Engineer: The surface this nanobody covers is a largely hydrophobic patch on a DUF3343 domain-containing protein from Oceanispirochaeta, formed by strands, a loop and nearby helical residues.

The target sequence is: MHDFLFTFETTHQALKGEKYLKSLSYKVKLIPTPFEIFAECGFSLAVQLGEEGLEKVKNDKNWLHADCYLIIQESGGKKHYERV

The starting nanobody is: EVQLVESGGGLVQAGGSLRLSCAASGFTVSRNAMTWYRQAPGKEREWVAAINSGGYTIYADSVKGRFTISRDNSKNTVYLQMNSLKPEDTAVYYCNVLIKRSSGEVYNYWGQGTQVTVSS

In silico complex, binder last:
């Protein structure tokens, strides 16, 4: 299980994405896009997924997102975002 | 030149209220997502509330129902109304904006912060 971040072009896409992921019983949080990343919407979804979960949702046509990042917790409490 | 200036912090008893202001210049607040962060001593800076260009607002779980972010476009200012304050809310509060320039470059701006101290 790892933490992933999905970005969006519109607020509508982000809200629909939140509903979609919740309908699959994932723990998802709507957050401001981290200041290390720019996205047009300004909001992103943070969700915990395993490998199978990521494969299932990342390319699923039941929702639309812009980019997906792996969230890496570094020492000292800093986070790093790696596009996947 | 982009500037963000926070004000309105202070010392308050638990259960009290404060209203923070973030006065912005050099850009239009209503065209950008604006976020309030806070940082307690020895901790990483954490987001607490945000408002995007469309006026949609979101809150961290720890402050939902107690804090309200808003903006006044005529004053180019973002506010954070903080009610039912707890000692755990003690921190320096910062406002933040990311601005995409016509060049495509993105710049990250912070204010200097305003101290909020909640005594028990």
């Amino acid at each position: 299980m790892h933490d992933f971040l999905f970005t969006f072009e519109t607020t509508h896409q982000a809200l629909k994405g939140e509903k979609y992921l919740k309908s699959l019983s994932y723990k998802v949080k709507l957050i401001p896009t981290p200041f290390e990343i720019f996205a047009e919407c300004g909001f992103s979804l943070a969700v915990q997924l395993g490998e199978e979960g990521l494969e299932k949702v990342k390319n699923d046509k039941n929702w639309l997102h812009a980019d997906c990042y792996l969230i890496i917790q570094e020492s000292g409490g800093k986070k790093h975002y790696e596009r996947v | 030149e982009v500037q963000l200036v926070e004000s309105g912090g202070g010392l308050v008893q638990a259960g009290g209220s404060l209203r923070l202001s973030c006065a912005a210049s050099g850009f239009t607040v209503s065209r950008n997502a604006m976020t309030w962060y806070r940082q307690a001593p020895g901790k990483e800076r954490e987001w607490v509330a945000a408002i995007n260009s469309g006026g949609y607002t979101i809150y961290a779980d720890s402050v939902k129902g107690r804090f309200t972010i808003s903006r006044d476009n005529s004053k180019n200012t973002v506010y954070l109304q903080m009610n039912s304050l707890k000692p755990e809310d003690t921190a320096v509060y910062y406002c933040n904006v990311l601005i995409k320039r016509s060049s495509g470059e993105v710049y990250n701006y912070w204010g200097q912060g305003t101290q909020v101290t909640v005594s028990s």

How do they meet?

Analyst: Numbering each chain sequentially, with no antibody scheme, the binder's CDR2 covers target T11, L15, L30 to P32 and F43, while CDR3 reaches target F38 and E40. Framework aromatics lie against target I31, P32 and F35. All structures and outcomes here are computed predictions, not measurements.

Engineer: Would N52->M in the binder's CDR2 count as an affinity-maturing mutation?

Analyst: No, it is predicted to erode affinity severely. N52 hydrogen-bonds to target T11 and rests against F43, whereas the mutant has no reliable pose. Methionine is longer and lacks the amide, so it probably suits this small polar site poorly.

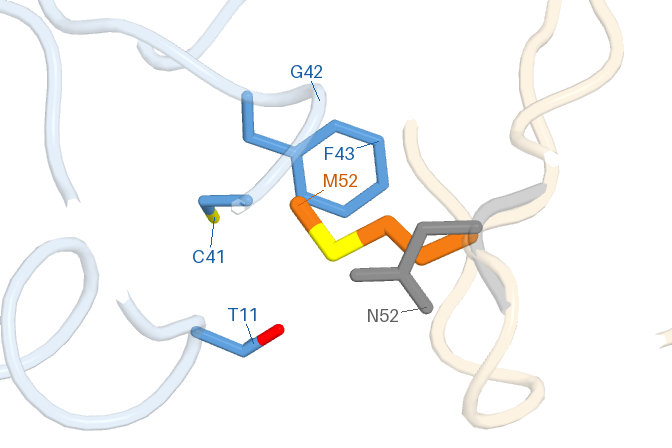
N52->M laid onto the parent's pose near target T11 and F43, with the old side chain gray, the new one orange and target residues blue. These views use one predicted model apiece and draw its polar contacts as dashes; some don't hold up in repeat predictions, and the text doesn't count them.

Engineer: Suppose K100->H were introduced in CDR3. What would happen to binding?

Analyst: It is expected to weaken. K100 forms a salt bridge with target E40. Histidine touches target F38 and E40 and hydrogen-bonds to the A39 backbone, but the bridge goes, as does binder E44's contact with target G77. A mostly neutral ring seems a poor substitute for the charge.

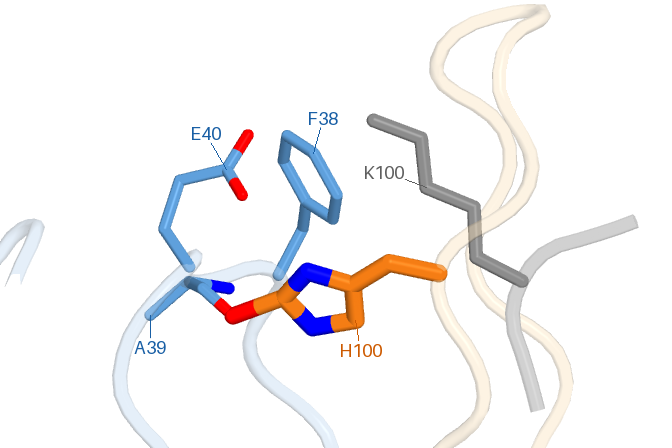
K100->H beside target F38, A39 and E40.

Engineer: What is the net effect of L98->W, also in CDR3?

Analyst: A predicted gain in binding. Leucine reaches only target F38. Tryptophan lies against F35, I37 and F38 and hydrogen-bonds to the backbone at F35 and I37. Its broad ring and NH donor appear to match a loop offering both greasy side chains and backbone carbonyls. W98 joins the parent sequence, the best design so far.

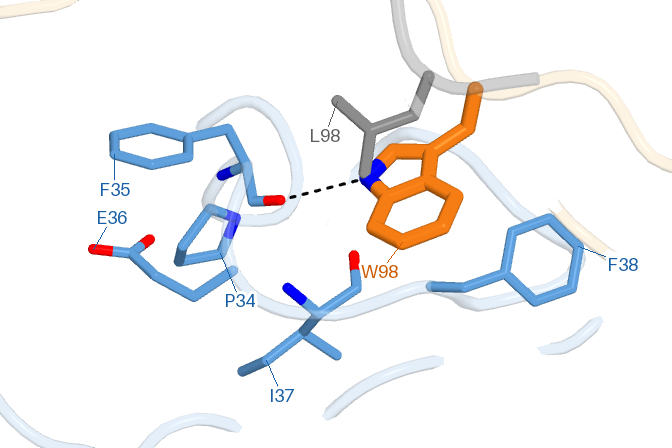
L98->W against the target loop from P34 to F38.

Engineer: If I58->N and V106->T were made together, would you call the result a stronger or weaker binder?

Analyst: Much weaker, by prediction, with no dependable pose. In CDR2, I58 nestles against target L30, I31, P32 and F43, while V106 in CDR3 touches target F38. Both mutations put polar groups on hydrophobic contacts, a plausible cost, though their shares can't be separated.

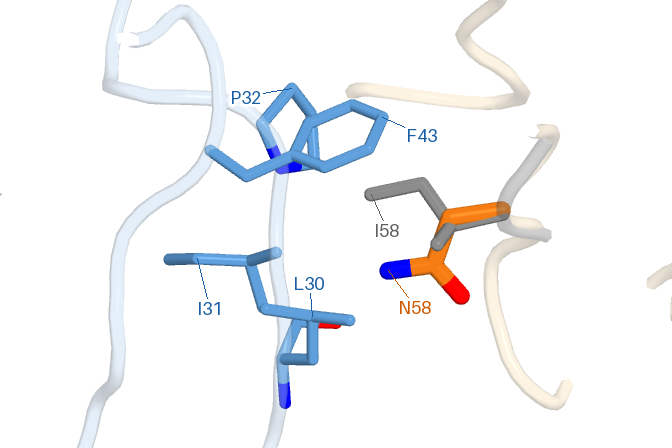
I58->N laid onto the parent's pose among target L30, I31, P32 and F43.

Engineer: Would N52->S with W98->F mature affinity?

Analyst: No, predicted affinity falls. Serine keeps target F43 but loses the hydrogen bond to T11. Phenylalanine gives up tryptophan's backbone bonds and only grazes target I37. Binder E44 also leaves target K78. New contacts appear, including a bond from binder N108 to the target F35 backbone, but apparently don't compensate.

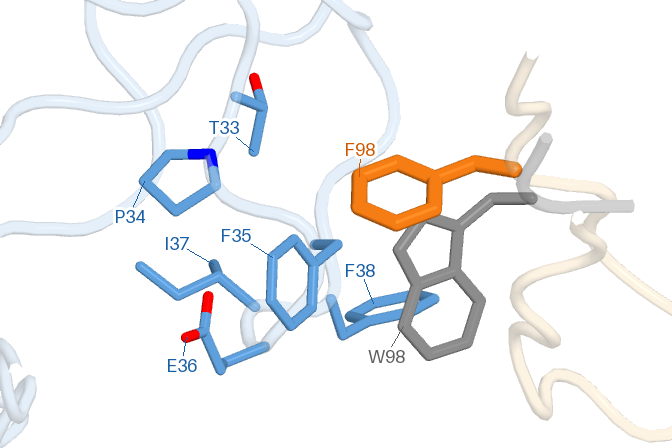
W98->F beside the target loop from T33 to F38.

Engineer: Suppose the binder carried N52->L and N96->D. How would binding respond?

Analyst: It would probably weaken drastically, as the model cannot place this mutant with confidence. Leucine cannot reproduce N52's bond to target T11, and aspartate adds a charge where N96 of CDR3 skims target F35. Either could be responsible.

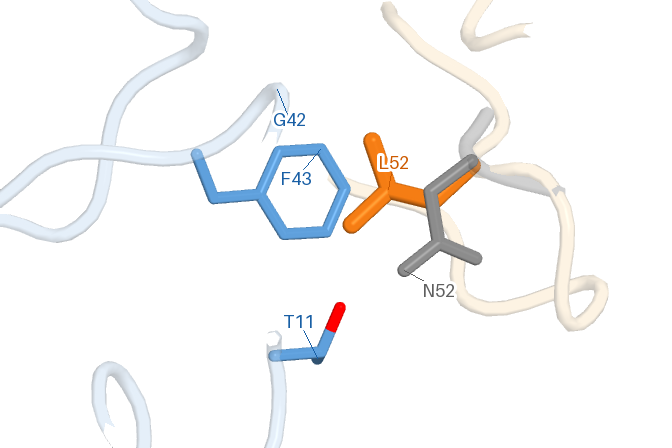
N52->L laid onto the parent's pose near target T11, G42 and F43.

Engineer: What is the net effect of Y56->H in CDR2?

Analyst: A large predicted loss. In the parent sequence, tyrosine spans target L15 and F43, but histidine keeps only F43. The smaller, more polar ring presumably leaves the helix's leucine uncovered.

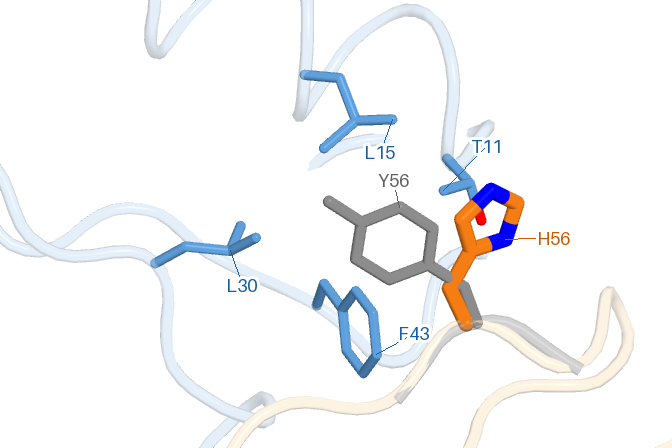
Y56->H near target T11, L15, L30 and F43.

Engineer: And with Y56->M, is the binder stronger or weaker?

Analyst: Stronger, the model predicts. Methionine touches target L15 and F43 just as tyrosine does, so the contacts alone don't explain the gain. A flexible nonpolar chain may settle between them more comfortably. M56 is carried forward.

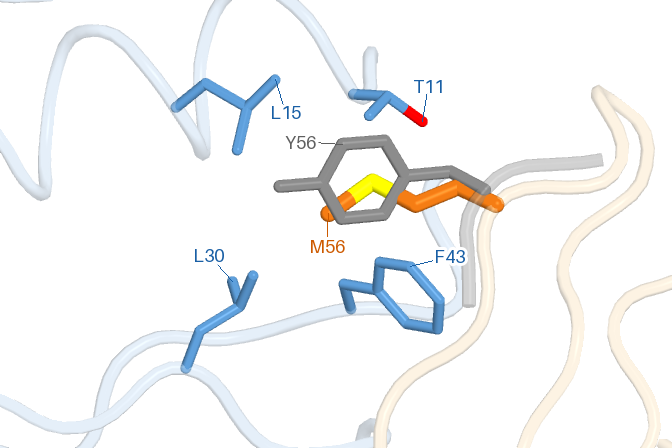
Y56->M near target T11, L15, L30 and F43.

Engineer: Would T35->L plus K100->I be affinity-maturing?

Analyst: No, the pair is predicted to erode affinity badly, leaving no credible pose. Binder T35 in CDR1 sits against target P32, where leucine may be too bulky. K100 lies along target F38 and pairs with E40, a salt bridge isoleucine cannot make. Neither mutation can be blamed alone.

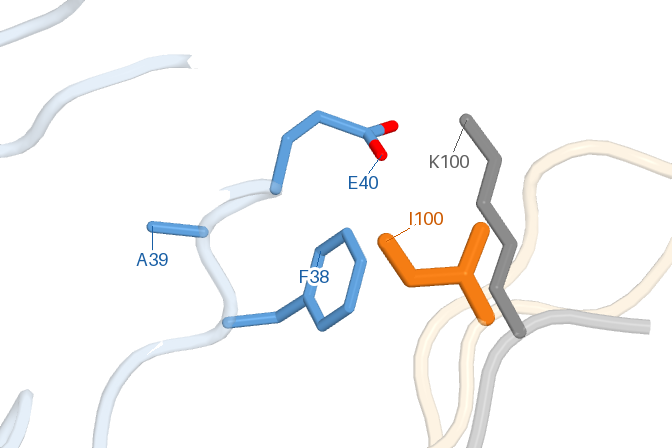
K100->I laid onto the parent's pose beside target F38, A39 and E40.

Engineer: Suppose N52->T were introduced by itself. What happens to binding?

Analyst: It would likely weaken a great deal. Threonine still meets target F43, but the hydrogen bond to T11 disappears. Being small and polar is apparently insufficient, and asparagine's amide probably supplies the necessary reach and geometry.

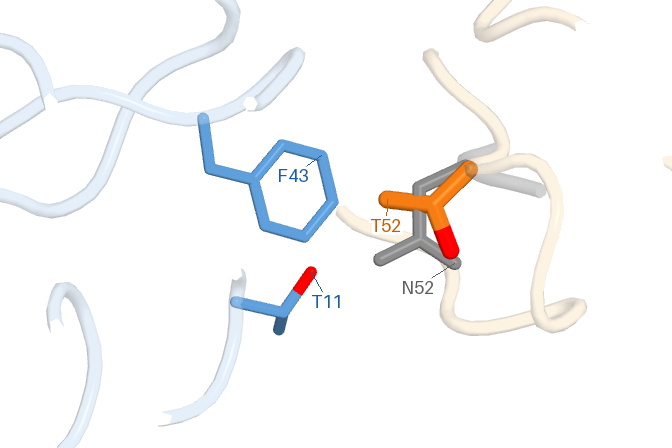
N52->T beside target T11 and F43.

Engineer: What is the net effect when the parent sequence takes N96->S and K100->P?

Analyst: A heavy predicted loss, with no trustworthy pose. N96 has only a marginal contact with target F35, whereas K100 engages F38 and E40. Proline removes the charge and could distort CDR3, though a contribution from serine can't be excluded.

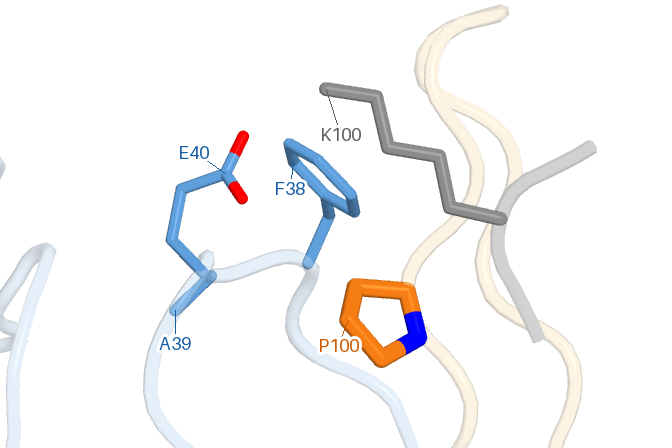
K100->P beside target F38, A39 and E40.

Engineer: If V106->I were made, would the binder be stronger or weaker?

Analyst: Far weaker, according to the prediction. Both side chains touch target F38, and binder W98 even gains a contact with target E36. The contacts don't account for this drop, although the extra carbon might crowd a snug spot.

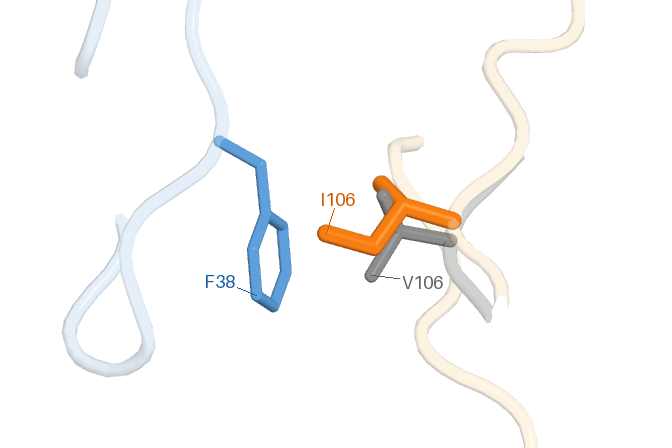
V106->I against target F38.

Engineer: Would W98->D mature affinity?

Analyst: No, computed affinity drops steeply. Aspartate only brushes target F35, I37 and F38 and loses tryptophan's backbone bonds. Binder Y37 also loses its bond to the target F35 backbone, and binder E44 leaves target K78, while binder N108 picks up F35. A short carboxylate seems ill suited to nonpolar side chains and carbonyl oxygens.

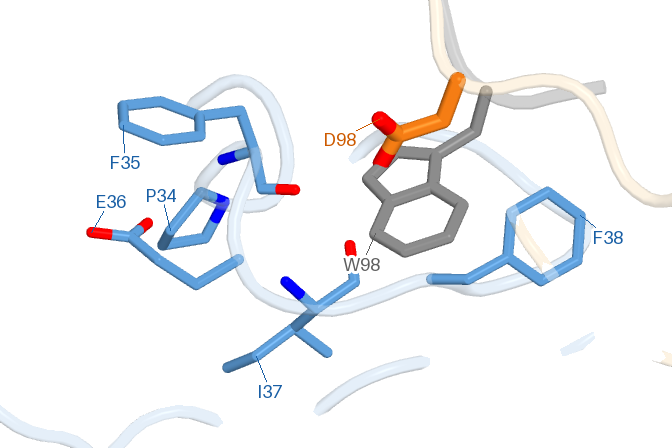
W98->D beside the target loop from P34 to F38.

Engineer: Suppose A33->T and I58->L were introduced together. What would binding do?

Analyst: It is predicted to improve. In CDR1, A33 hardly reaches target G42, while threonine sits against both G42 and F43. L58 keeps isoleucine's partners, target L30, I31, P32 and F43. Threonine may fill a gap and leucine may fit better, but the credit belongs to the pair, and both enter the parent sequence.

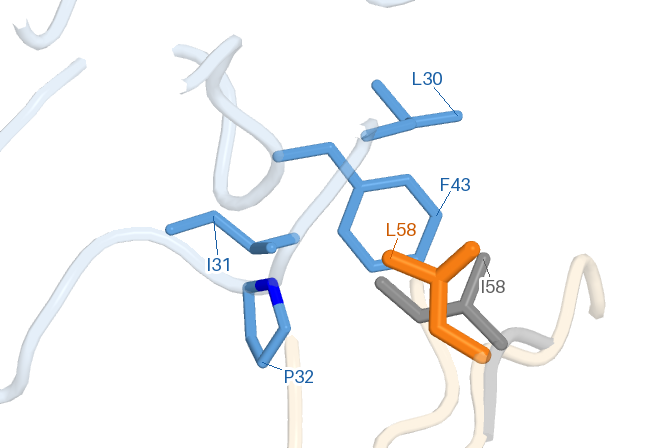
I58->L among target L30, I31, P32 and F43.

Engineer: What is the net effect of A50->G with M56->I, both in CDR2?

Analyst: A large loss in modelled binding. Alanine's methyl rests on target P32, while glycine scarcely touches P32 or F43. Isoleucine holds target F43 but loses methionine's contact with L15, and binder E44 parts from target G77. Both mutations thin the hydrophobic cover, so both may contribute.

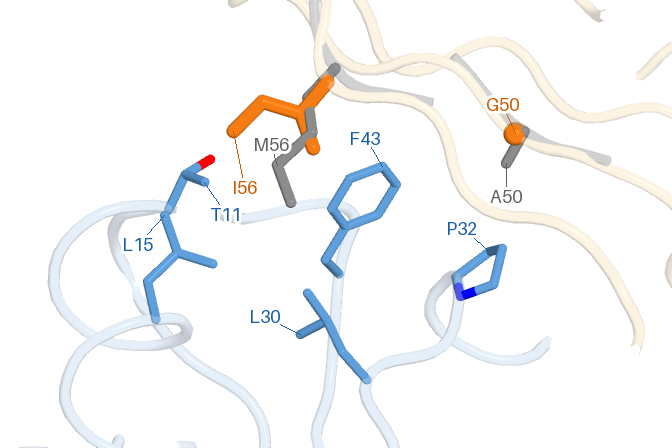
M56->I and A50->G near target T11, L15, L30, P32 and F43.

Engineer: Would L58->Y give a stronger or weaker binder?

Analyst: A much weaker one is expected, since no convincing pose emerges. Leucine tucks against target L30, I31, P32 and F43, a site that also accepts isoleucine. Tyrosine's long, rigid ring is probably too large for it.

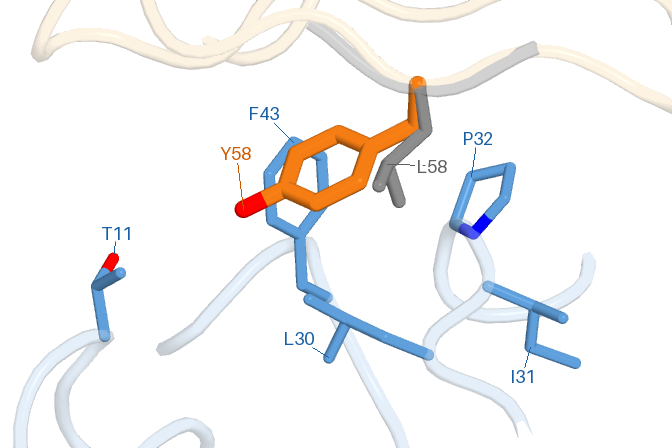
L58->Y laid onto the parent's pose near target T11, L30, I31, P32 and F43.

Engineer: Would N108->S in CDR3 count as affinity-maturing?

Analyst: No, it lowers predicted affinity. Asparagine and serine each make only glancing contact with target F35, so the interface offers no clear explanation. The amide might help shape CDR3.

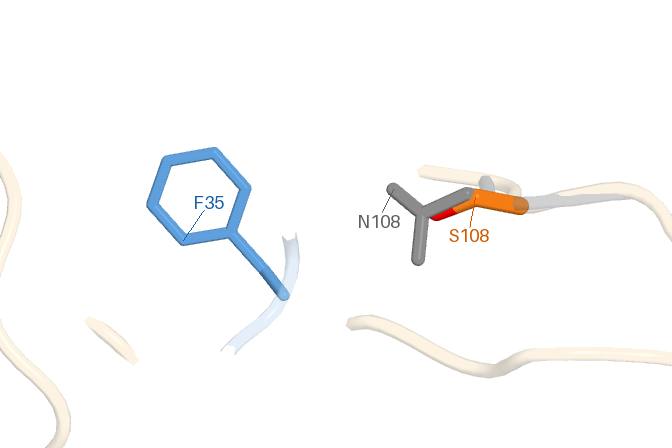
N108->S near target F35.

Engineer: Suppose W98->F were introduced alone, on the present parent sequence. What would happen?

Analyst: Binding would probably weaken markedly. Phenylalanine retains contact with target F35, I37 and F38 but loses tryptophan's hydrogen bonds to the loop backbone. A new bond from binder N108 to the target F35 backbone doesn't rescue it. This suggests that the indole NH matters as well as the aromatic surface.

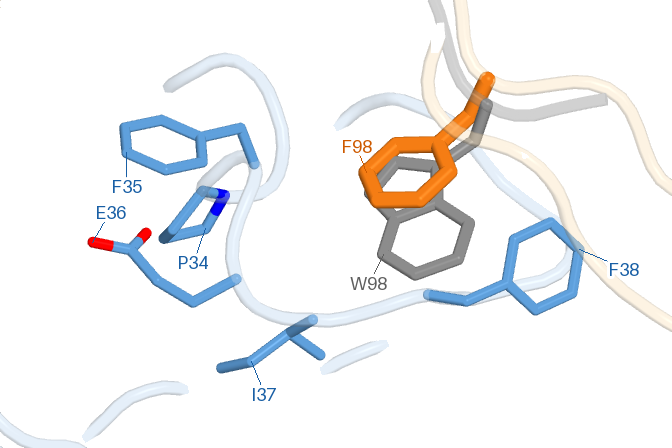
W98->F against the target loop from P34 to F38.

Engineer: Which design comes out best overall?

Analyst: The one carrying A33->T, Y56->M, I58->L and L98->W. It has a confidently modelled interface and is predicted to bind far better than the starting nanobody.

Its sequence is: EVQLVESGGGLVQAGGSLRLSCAASGFTVSRNTMTWYRQAPGKEREWVAAINSGGMTLYADSVKGRFTISRDNSKNTVYLQMNSLKPEDTAVYYCNVWIKRSSGEVYNYWGQGTQVTVSS

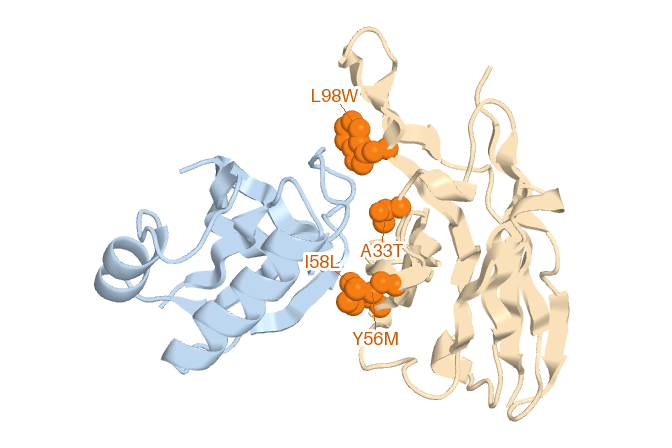
The whole final complex, with the target pale blue, the binder pale orange and side chains that differ from the start as orange spheres.

Engineer: So what does this target want from a binder?

Analyst: The predictions favor closely fitted nonpolar side chains with a few precise polar anchors. Along the target's F35 to F38 loop, they favor tryptophan at binder position 98, which both covers the loop and bonds to its backbone, alongside binder Y37, W110 and V106. Around target L15, P32 and F43, they favor methionine at binder 56 and a medium aliphatic residue at 58, with leucine there and threonine at 33 supported as a pair. Binder T35, W47 and A50 complete the cover over P32.

The polar anchors are binder N52 for target T11 and binder K100 for target E40, and every mutant replacing either fares worse. Binder D61 also pairs with target K29, though its importance is untested. The predictions argue against removing the two anchors, losing contact with target L15, putting phenylalanine or aspartate at binder 98, enlarging 58 to tyrosine or 106 to isoleucine, and shortening 108 to serine.